Designing a small helical binder for a GntR-type helix-turn-helix domain

This site posed a mixed chemical problem: exposed valines and isoleucines lay beside basic side chains and open stretches of backbone. A binder had to cover the greasy parts without stranding the polar groups. The target was an HTH gntR-type domain-containing protein from Faecalibacterium, and the binder was a 66-residue miniprotein.

Target sequence: MNIIISSSSSIPIYEQIAKQIKTMIRCGKLLPGDSLPAIRVMAKQLQIGVVTVQHAYELLQKEGFIDSTVGRGSFVANINPNDPYDYNLSEIKKMLMETVKLAKDAHIGKTELLELLEECYKKHI

Starting binder: PNEPLTAEQYEDIAYMMLFMERSGKKDALKELISKLENGKIDFNYMYKLADEYPEFDAFLQELMNQ

Predicted structure:
């Protein structure tokens, strides 16, 4: 499992870990029933705190991406891949809500935000 | 080395101390406190403790669990 931590990023380390694992699950690199490393193994591999990894795994479990059983470890949850549109739409909505909060703090209006979205589509098409 | 501990390292130490206290590991707790007072703790020492006490993972899951 290849996770890259940026200590210079403004994003907390536990969120960086959780985001990368979510991406691996969404793209199929991690499949339902796959095991995640024990938190101590992950922490040693990344050279970070054990509790930091637990925070990341707890976030993933609360969002429904993994199931953790005490004494049995953590496993990728059985997400319904036959309806990925509804799941991805929920996640996109969460990201848009955070983007709108940031835009309001920066005094970026809806029209300008729509222009930024258009730029994003140009880069990905 | 004797560099200041980071907040992340202090968080690991605090949870390990709580685990040792609740598990009745009095001698291990005394040793950990002694190393902390002497500035001899780093992440590698904490990884060694986590390997020695694998039930620490379960403790964290229960304490932080939903």
């Amino acid at each position: 499992m290849n996770i890259i931590i940026s200590s210079s990023s403004s994003i907390p380390i536990y969120e960086q870990i959780a985001k990368q694992i979510k991406t691996m699950i969404r793209c199929g690199k991690l499949l339902p029933g796959d095991s995640l490393p024990a938190i101590r193994v992950m922490a040693k591999q990344l050279q970070i705190g054990v509790v930091t990894v637990q925070h990341a795994y707890e976030l993933l479990q609360k969002e429904g991406f993994i199931d953790s059983t005490v004494g049995r470890g953590s496993f990728v949850a059985n997400i319904n891949p036959n309806d990925p549109y509804d799941y991805n739409l929920s996640e996109i909505k969460k990201m848009l809500m955070e983007t709108v909060k940031l835009a309001k703090d920066a005094h970026i209006g809806k029209t300008e935000l729509l222009e930024l979205l258009e730029e994003c589509y140009k880069k990905h098409i | 080395p004797n560099e200041p501990l980071t907040a992340e390292q202090y968080e690991d130490i605090a949870y390990m101390m709580l685990f040792m206290e609740r598990s009745g590991k009095k001698d291990a707790l005394k040793e950990l406190i002694s190393k902390l007072e002497n500035g001899k703790i780093d992440f590698n020492y904490m990884y060694k403790l986590a390997d020695e006490y694998p039930e620490f993972d379960a403790f964290l899951q229960e304490l932080m669990n939903q």

All structures and outcomes here came from a prediction model, and real binding may differ. Each design was compared with the baseline, the best design up to that point. Target residues are labelled as such, and all others belong to the binder.

1. Serine in place of Tyr47, aspartate in place of Ala50 and lysine in place of Phe56 reduced predicted binding. No reliable pose emerged. Tyr47, on helix 3, had hydrogen-bonded to the backbone of target Ala43 and Ile48 and lain against target Lys44, Gln47 and Val50. Serine was probably too short for that job, although the other edits may have contributed.

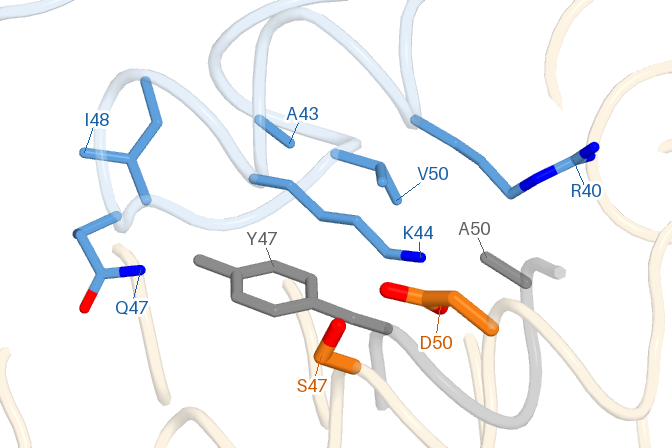
Serine at 47 and aspartate at 50 near target Arg40, Ala43 and Ile48, with old side chains gray, new ones orange and target residues blue. Each close-up shows one of several predicted models, with close polar atoms joined by dashes; some don't hold up in repeat predictions, and the text doesn't count them.

2. With glutamine in place of Asn44, arginine in place of Ala50 and asparagine in place of Asp57, the design was predicted to bind far worse. Ala50 had touched target Arg40, and Asp57 had formed a salt bridge with it. Charge repulsion from the new arginine was plausible, but the pose was too uncertain to tell.

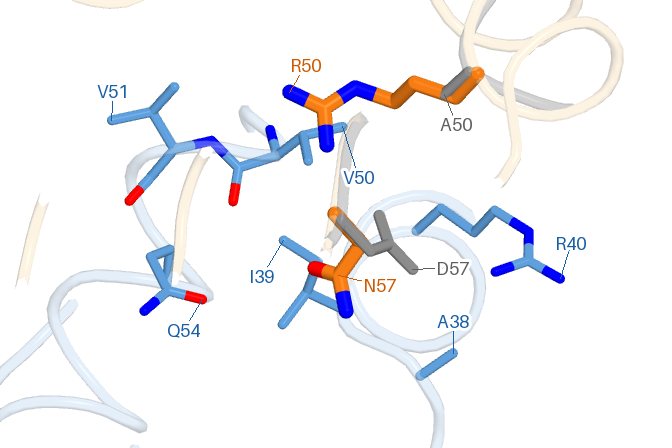
Asparagine at 57 and arginine at 50, overlaid on the baseline pose near target Ile39 and Arg40.

3. Asparagine in place of Asp57, alone, sharply reduced predicted binding. This helix 4 edit kept the side chain's size while removing the charge that had paired with target Arg40. It was enough to leave the pose unresolved, so no new contacts could explain the loss.

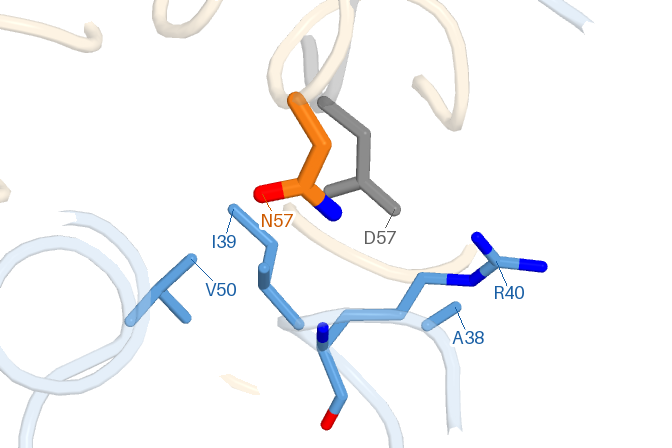
Asparagine at 57, overlaid on the baseline pose beside target Ile39 and Arg40.

4. Threonine in place of Glu8, tyrosine in place of Glu11 and leucine in place of Phe43 left predicted binding about unchanged. Helix 1 lost its hydrogen bonds to target Gly49, Thr52 and His55, while Leu43 still touched target Ile48. New bonds from Asp51 to target Lys44 and from Asp57 to the target Arg40 backbone may have compensated. The edits were not kept.

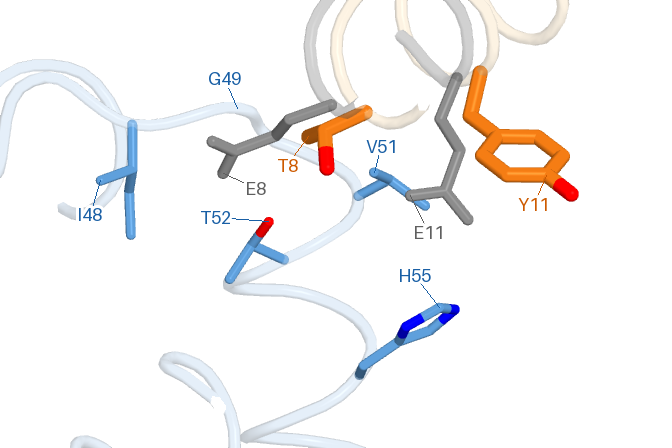
Threonine at 8 and tyrosine at 11 near target Gly49, Val51, Thr52 and His55.

5. Tyrosine in place of Asp57, phenylalanine in place of Leu60 and leucine in place of Gln66 gave much worse predicted binding, with no dependable pose. Leu60 had fitted against target Val51 and Gln54, and two new rings on that face of helix 4 may have crowded the interface.

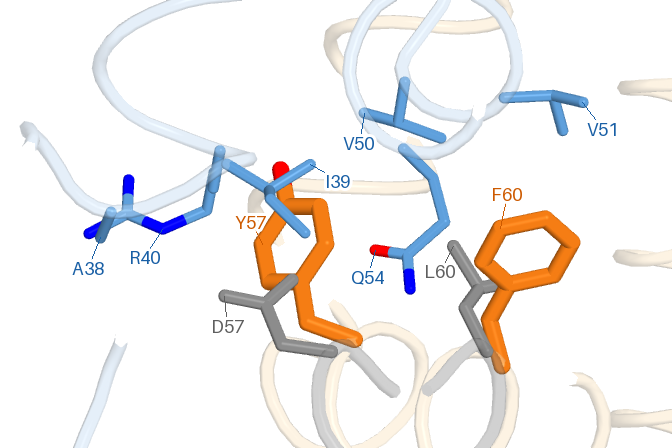
Tyrosine at 57 and phenylalanine at 60 near target Ile39, Arg40, Val51 and Gln54.

6. Glutamine in place of Glu8 improved predicted binding. The amide kept the hydrogen bonds to target Thr52 and the Gly49 backbone, so this spot seemed to suit a polar group of that reach without needing a charge. Elsewhere, Asp57 settled against target Arg40 and Asn65 bonded to target Gln61. This became the baseline.

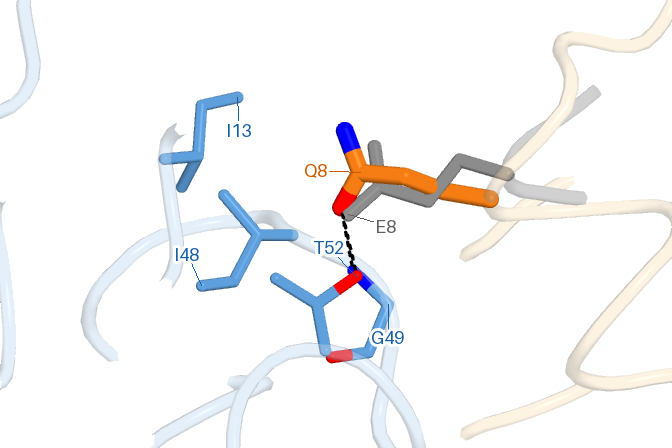
Glutamine at 8 beside target Ile48, Gly49 and Thr52.

7. With methionine in place of Phe43, alanine in place of Lys48 and methionine in place of Gln61, the design was predicted to bind better. Gln61 had only grazed the target, whereas Met61 lay along target Ser68, Thr69, Val70 and Gly73. A flexible nonpolar chain plausibly suited that strand and loop, though its effect was not isolated. Met43 kept contact with target Ile48, Ala48 stayed off the interface, and Phe56 now pressed on target Val50. All three edits were carried forward.

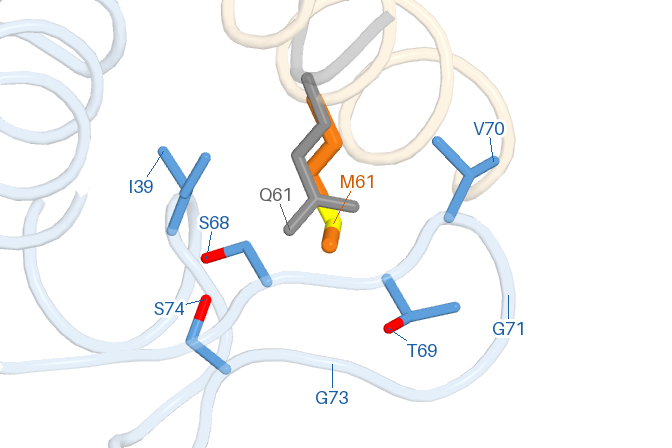
Methionine at 61 near target Ser68, Thr69, Val70 and Gly73.

8. Phenylalanine in place of Tyr47 made no real difference to predicted binding. The backbone hydrogen bonds disappeared, but the ring still rested on target Ala43, Lys44, Gln47 and Val50. This suggested that the ring mattered more than the hydroxyl. The baseline kept tyrosine.

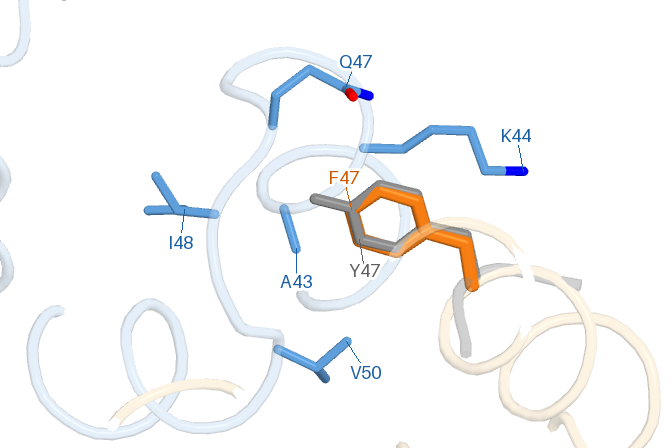
Phenylalanine at 47 among target Ala43, Lys44, Gln47 and Val50.

9. Leucine in place of Tyr15, threonine in place of Asp51 and glutamate in place of Asp57 greatly reduced predicted binding. Leu15 still touched target Val51, but Thr51 gave up the salt bridges to target Arg40 and Lys44. Glu57 kept its bridge to that arginine while losing the packing and backbone hydrogen bond. Either loss could have loosened the grip on this basic patch.

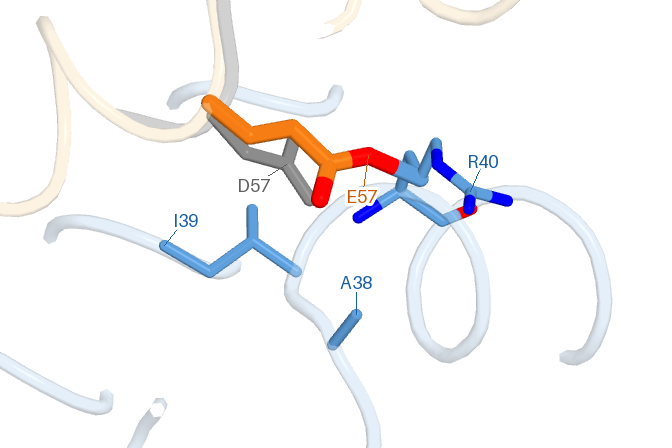
Glutamate at 57 beside target Ala38, Ile39 and Arg40.

10. Threonine in place of Gln9, glutamine in place of Asp57 and serine in place of Asn65 improved predicted binding. Gln57 traded its contacts with target Arg40 for packing and a backbone hydrogen bond at target Ile39. A charge at 57 was therefore dispensable here, and glutamine may have reached a partner that the shorter asparagine could not. Credit remained uncertain, although Thr9 made no steady contact and Ser65 only brushed target Glu58 after losing the bond to target Gln61. The three edits joined the baseline.

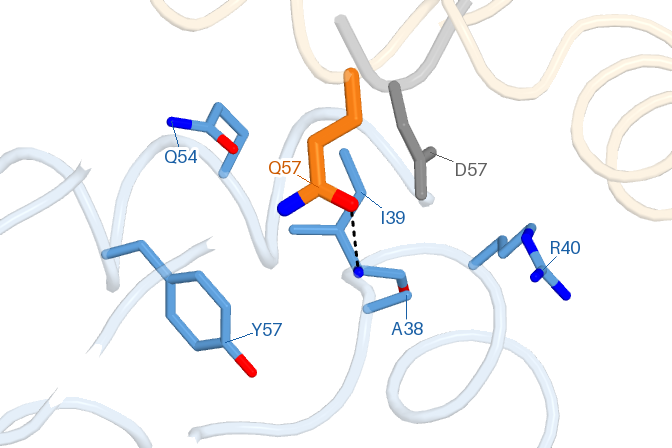
Glutamine at 57 near target Ala38, Ile39 and Arg40.

11. Threonine in place of Pro1, glutamine in place of Tyr47 and glutamine in place of Met61 led to far worse predicted binding and no settled pose. Pro1 had been off the interface, so the likelier cause was swapping two packing side chains for polar amides.

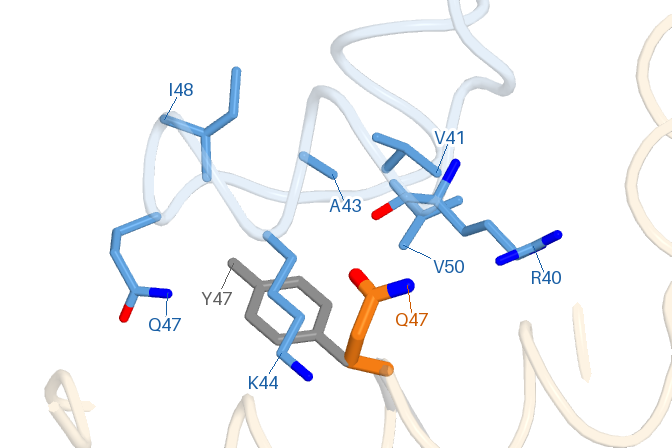
Glutamine at 47, overlaid on the baseline pose near target Ala43, Lys44, Ile48 and Val50.

12. With methionine in place of Tyr47, phenylalanine in place of Asp51 and threonine in place of Ser65, predicted binding fell steeply. The model could not place the binder confidently. Helix 3 had lost both the flat ring at 47 and the acid facing target Arg40, and either might have been responsible.

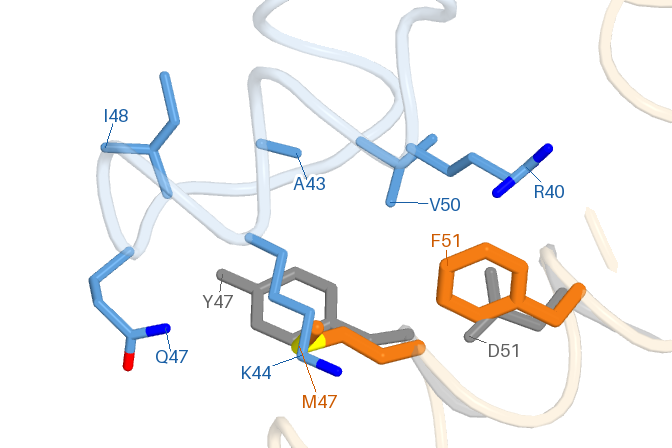
Methionine at 47 and phenylalanine at 51, overlaid on the baseline pose near target Arg40, Lys44 and Val50.

13. Glutamine in place of Pro1, leucine in place of Phe56 and glutamate in place of Met61 were together predicted to bind much worse. With no trustworthy pose, the cause was open. Leucine may have fallen short of target Val50, and a carboxylate seemed a poor match for target Val70.

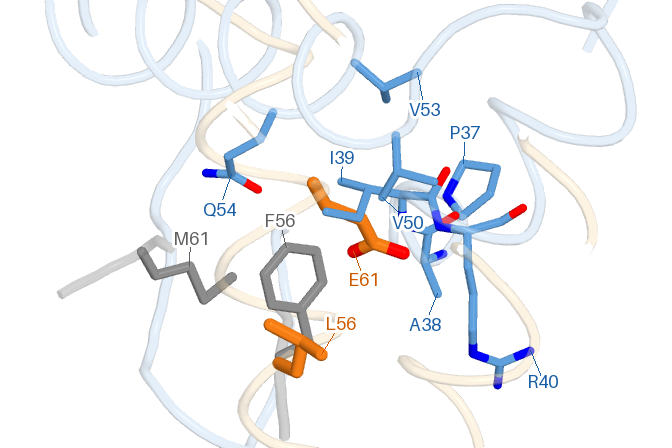
Glutamate at 61 and leucine at 56, overlaid on the baseline pose with target Ile39, Val50 and Gln54.

14. Tryptophan in place of both Phe56 and Ala58, with glutamine in place of Met61, reduced predicted binding greatly and left the pose uncertain. The bulky indoles may not have fitted near target Val50 and Val70, and the methionine that had covered the target strand was gone too.

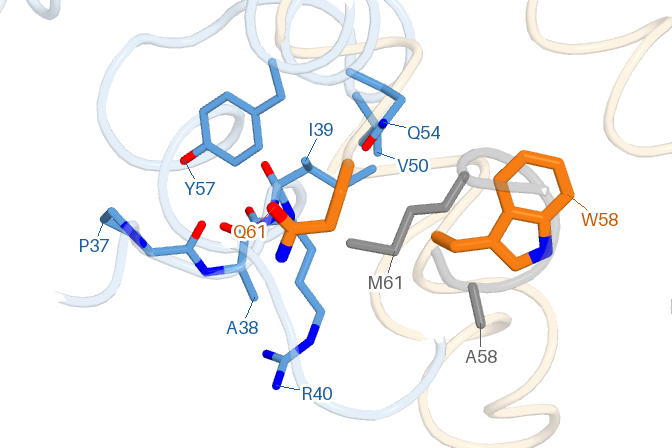
Tryptophan at 58 and glutamine at 61, overlaid on the baseline pose with target Ile39, Gln54 and Tyr57.

15. Lysine in place of Leu5, phenylalanine in place of Tyr47 and phenylalanine in place of Glu62 produced far worse predicted binding, without a credible pose. Phe47 had been tolerated in design 8, on an earlier baseline, so suspicion fell on the other edits. Glu62 had touched target Val70, while Leu5 made no steady contact and may have supported the binder's fold.

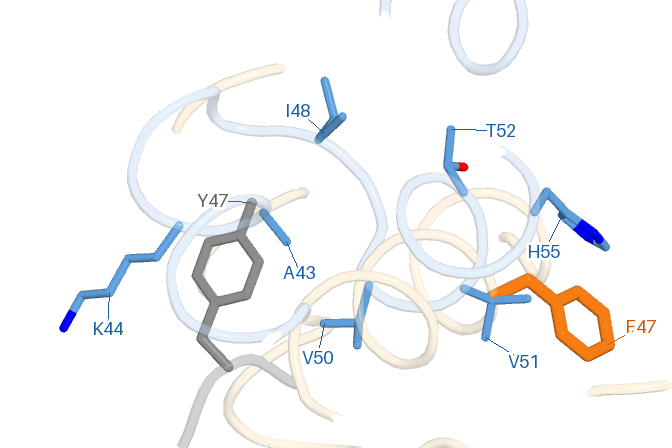
Phenylalanine at 47, overlaid on the baseline pose near target Ala43, Lys44, Ile48 and Val50.

16. Isoleucine in place of Pro1, serine in place of Gln8 and glutamine in place of Asp51 cut predicted binding heavily. The short Ser8 lost the hydrogen bonds to target Gly49 and Thr52, and Gln51 touched target Arg40 without a salt bridge. Since design 4 had tolerated a short residue at 8, the missing acid seemed the stronger explanation.

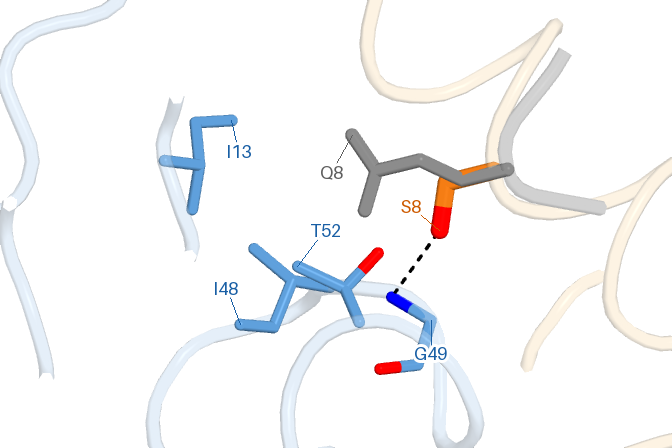
Serine at 8 beside target Ile48, Gly49 and Thr52.

17. With threonine in place of Leu5, histidine in place of Asp51 and tyrosine in place of Met61, the design was predicted to bind far worse. No clear pose remained. The acid facing target Arg40 was again missing, and a rigid ring may have followed target Ser68 to Val70 less well than methionine had.

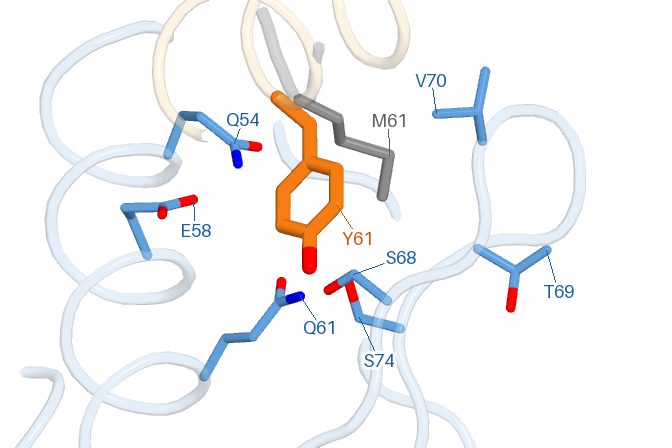
Tyrosine at 61, overlaid on the baseline pose near target Ser68, Thr69 and Val70.

Design 10 was the best overall, combining its own edits with those of designs 6 and 7. It had a confidently modelled interface and was predicted to bind far better than the starting binder.

Final binder: PNEPLTAQTYEDIAYMMLFMERSGKKDALKELISKLENGKIDMNYMYALADEYPEFQAFLMELMSQ

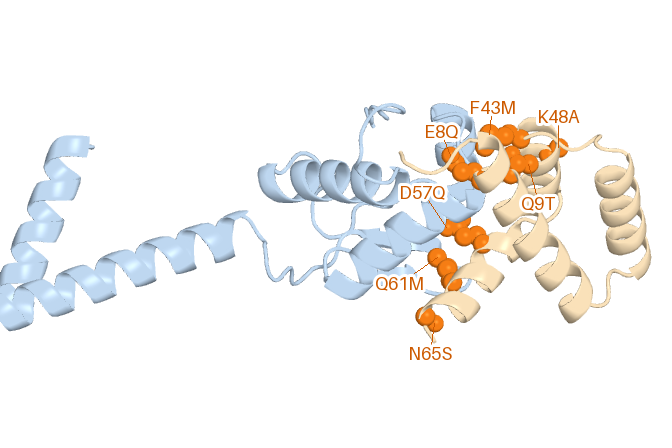
The whole final complex, with the target pale blue, the binder pale orange and side chains that differ from the start as orange spheres.

On helix 1, the predictions favored a neutral amide at 8 for target Gly49 and Thr52. Asp12, which was never edited, bonded to the backbone of target Val50 and Val51, with Glu11 and Tyr15 covering that second valine. On helix 3, they favored an aromatic ring at 47 and aspartate at 51 facing target Arg40. On helix 4, they favored glutamine at 57 against target Ile39, with Phe56, Leu60, Met61 and Met64 supplying nonpolar packing.

The clearest edit to avoid was asparagine in place of Asp57. Losing the ring at 47, the acid at 51 or the methionine at 61, or adding bulky rings to helix 4, also went with worse predicted binding, though always alongside other edits.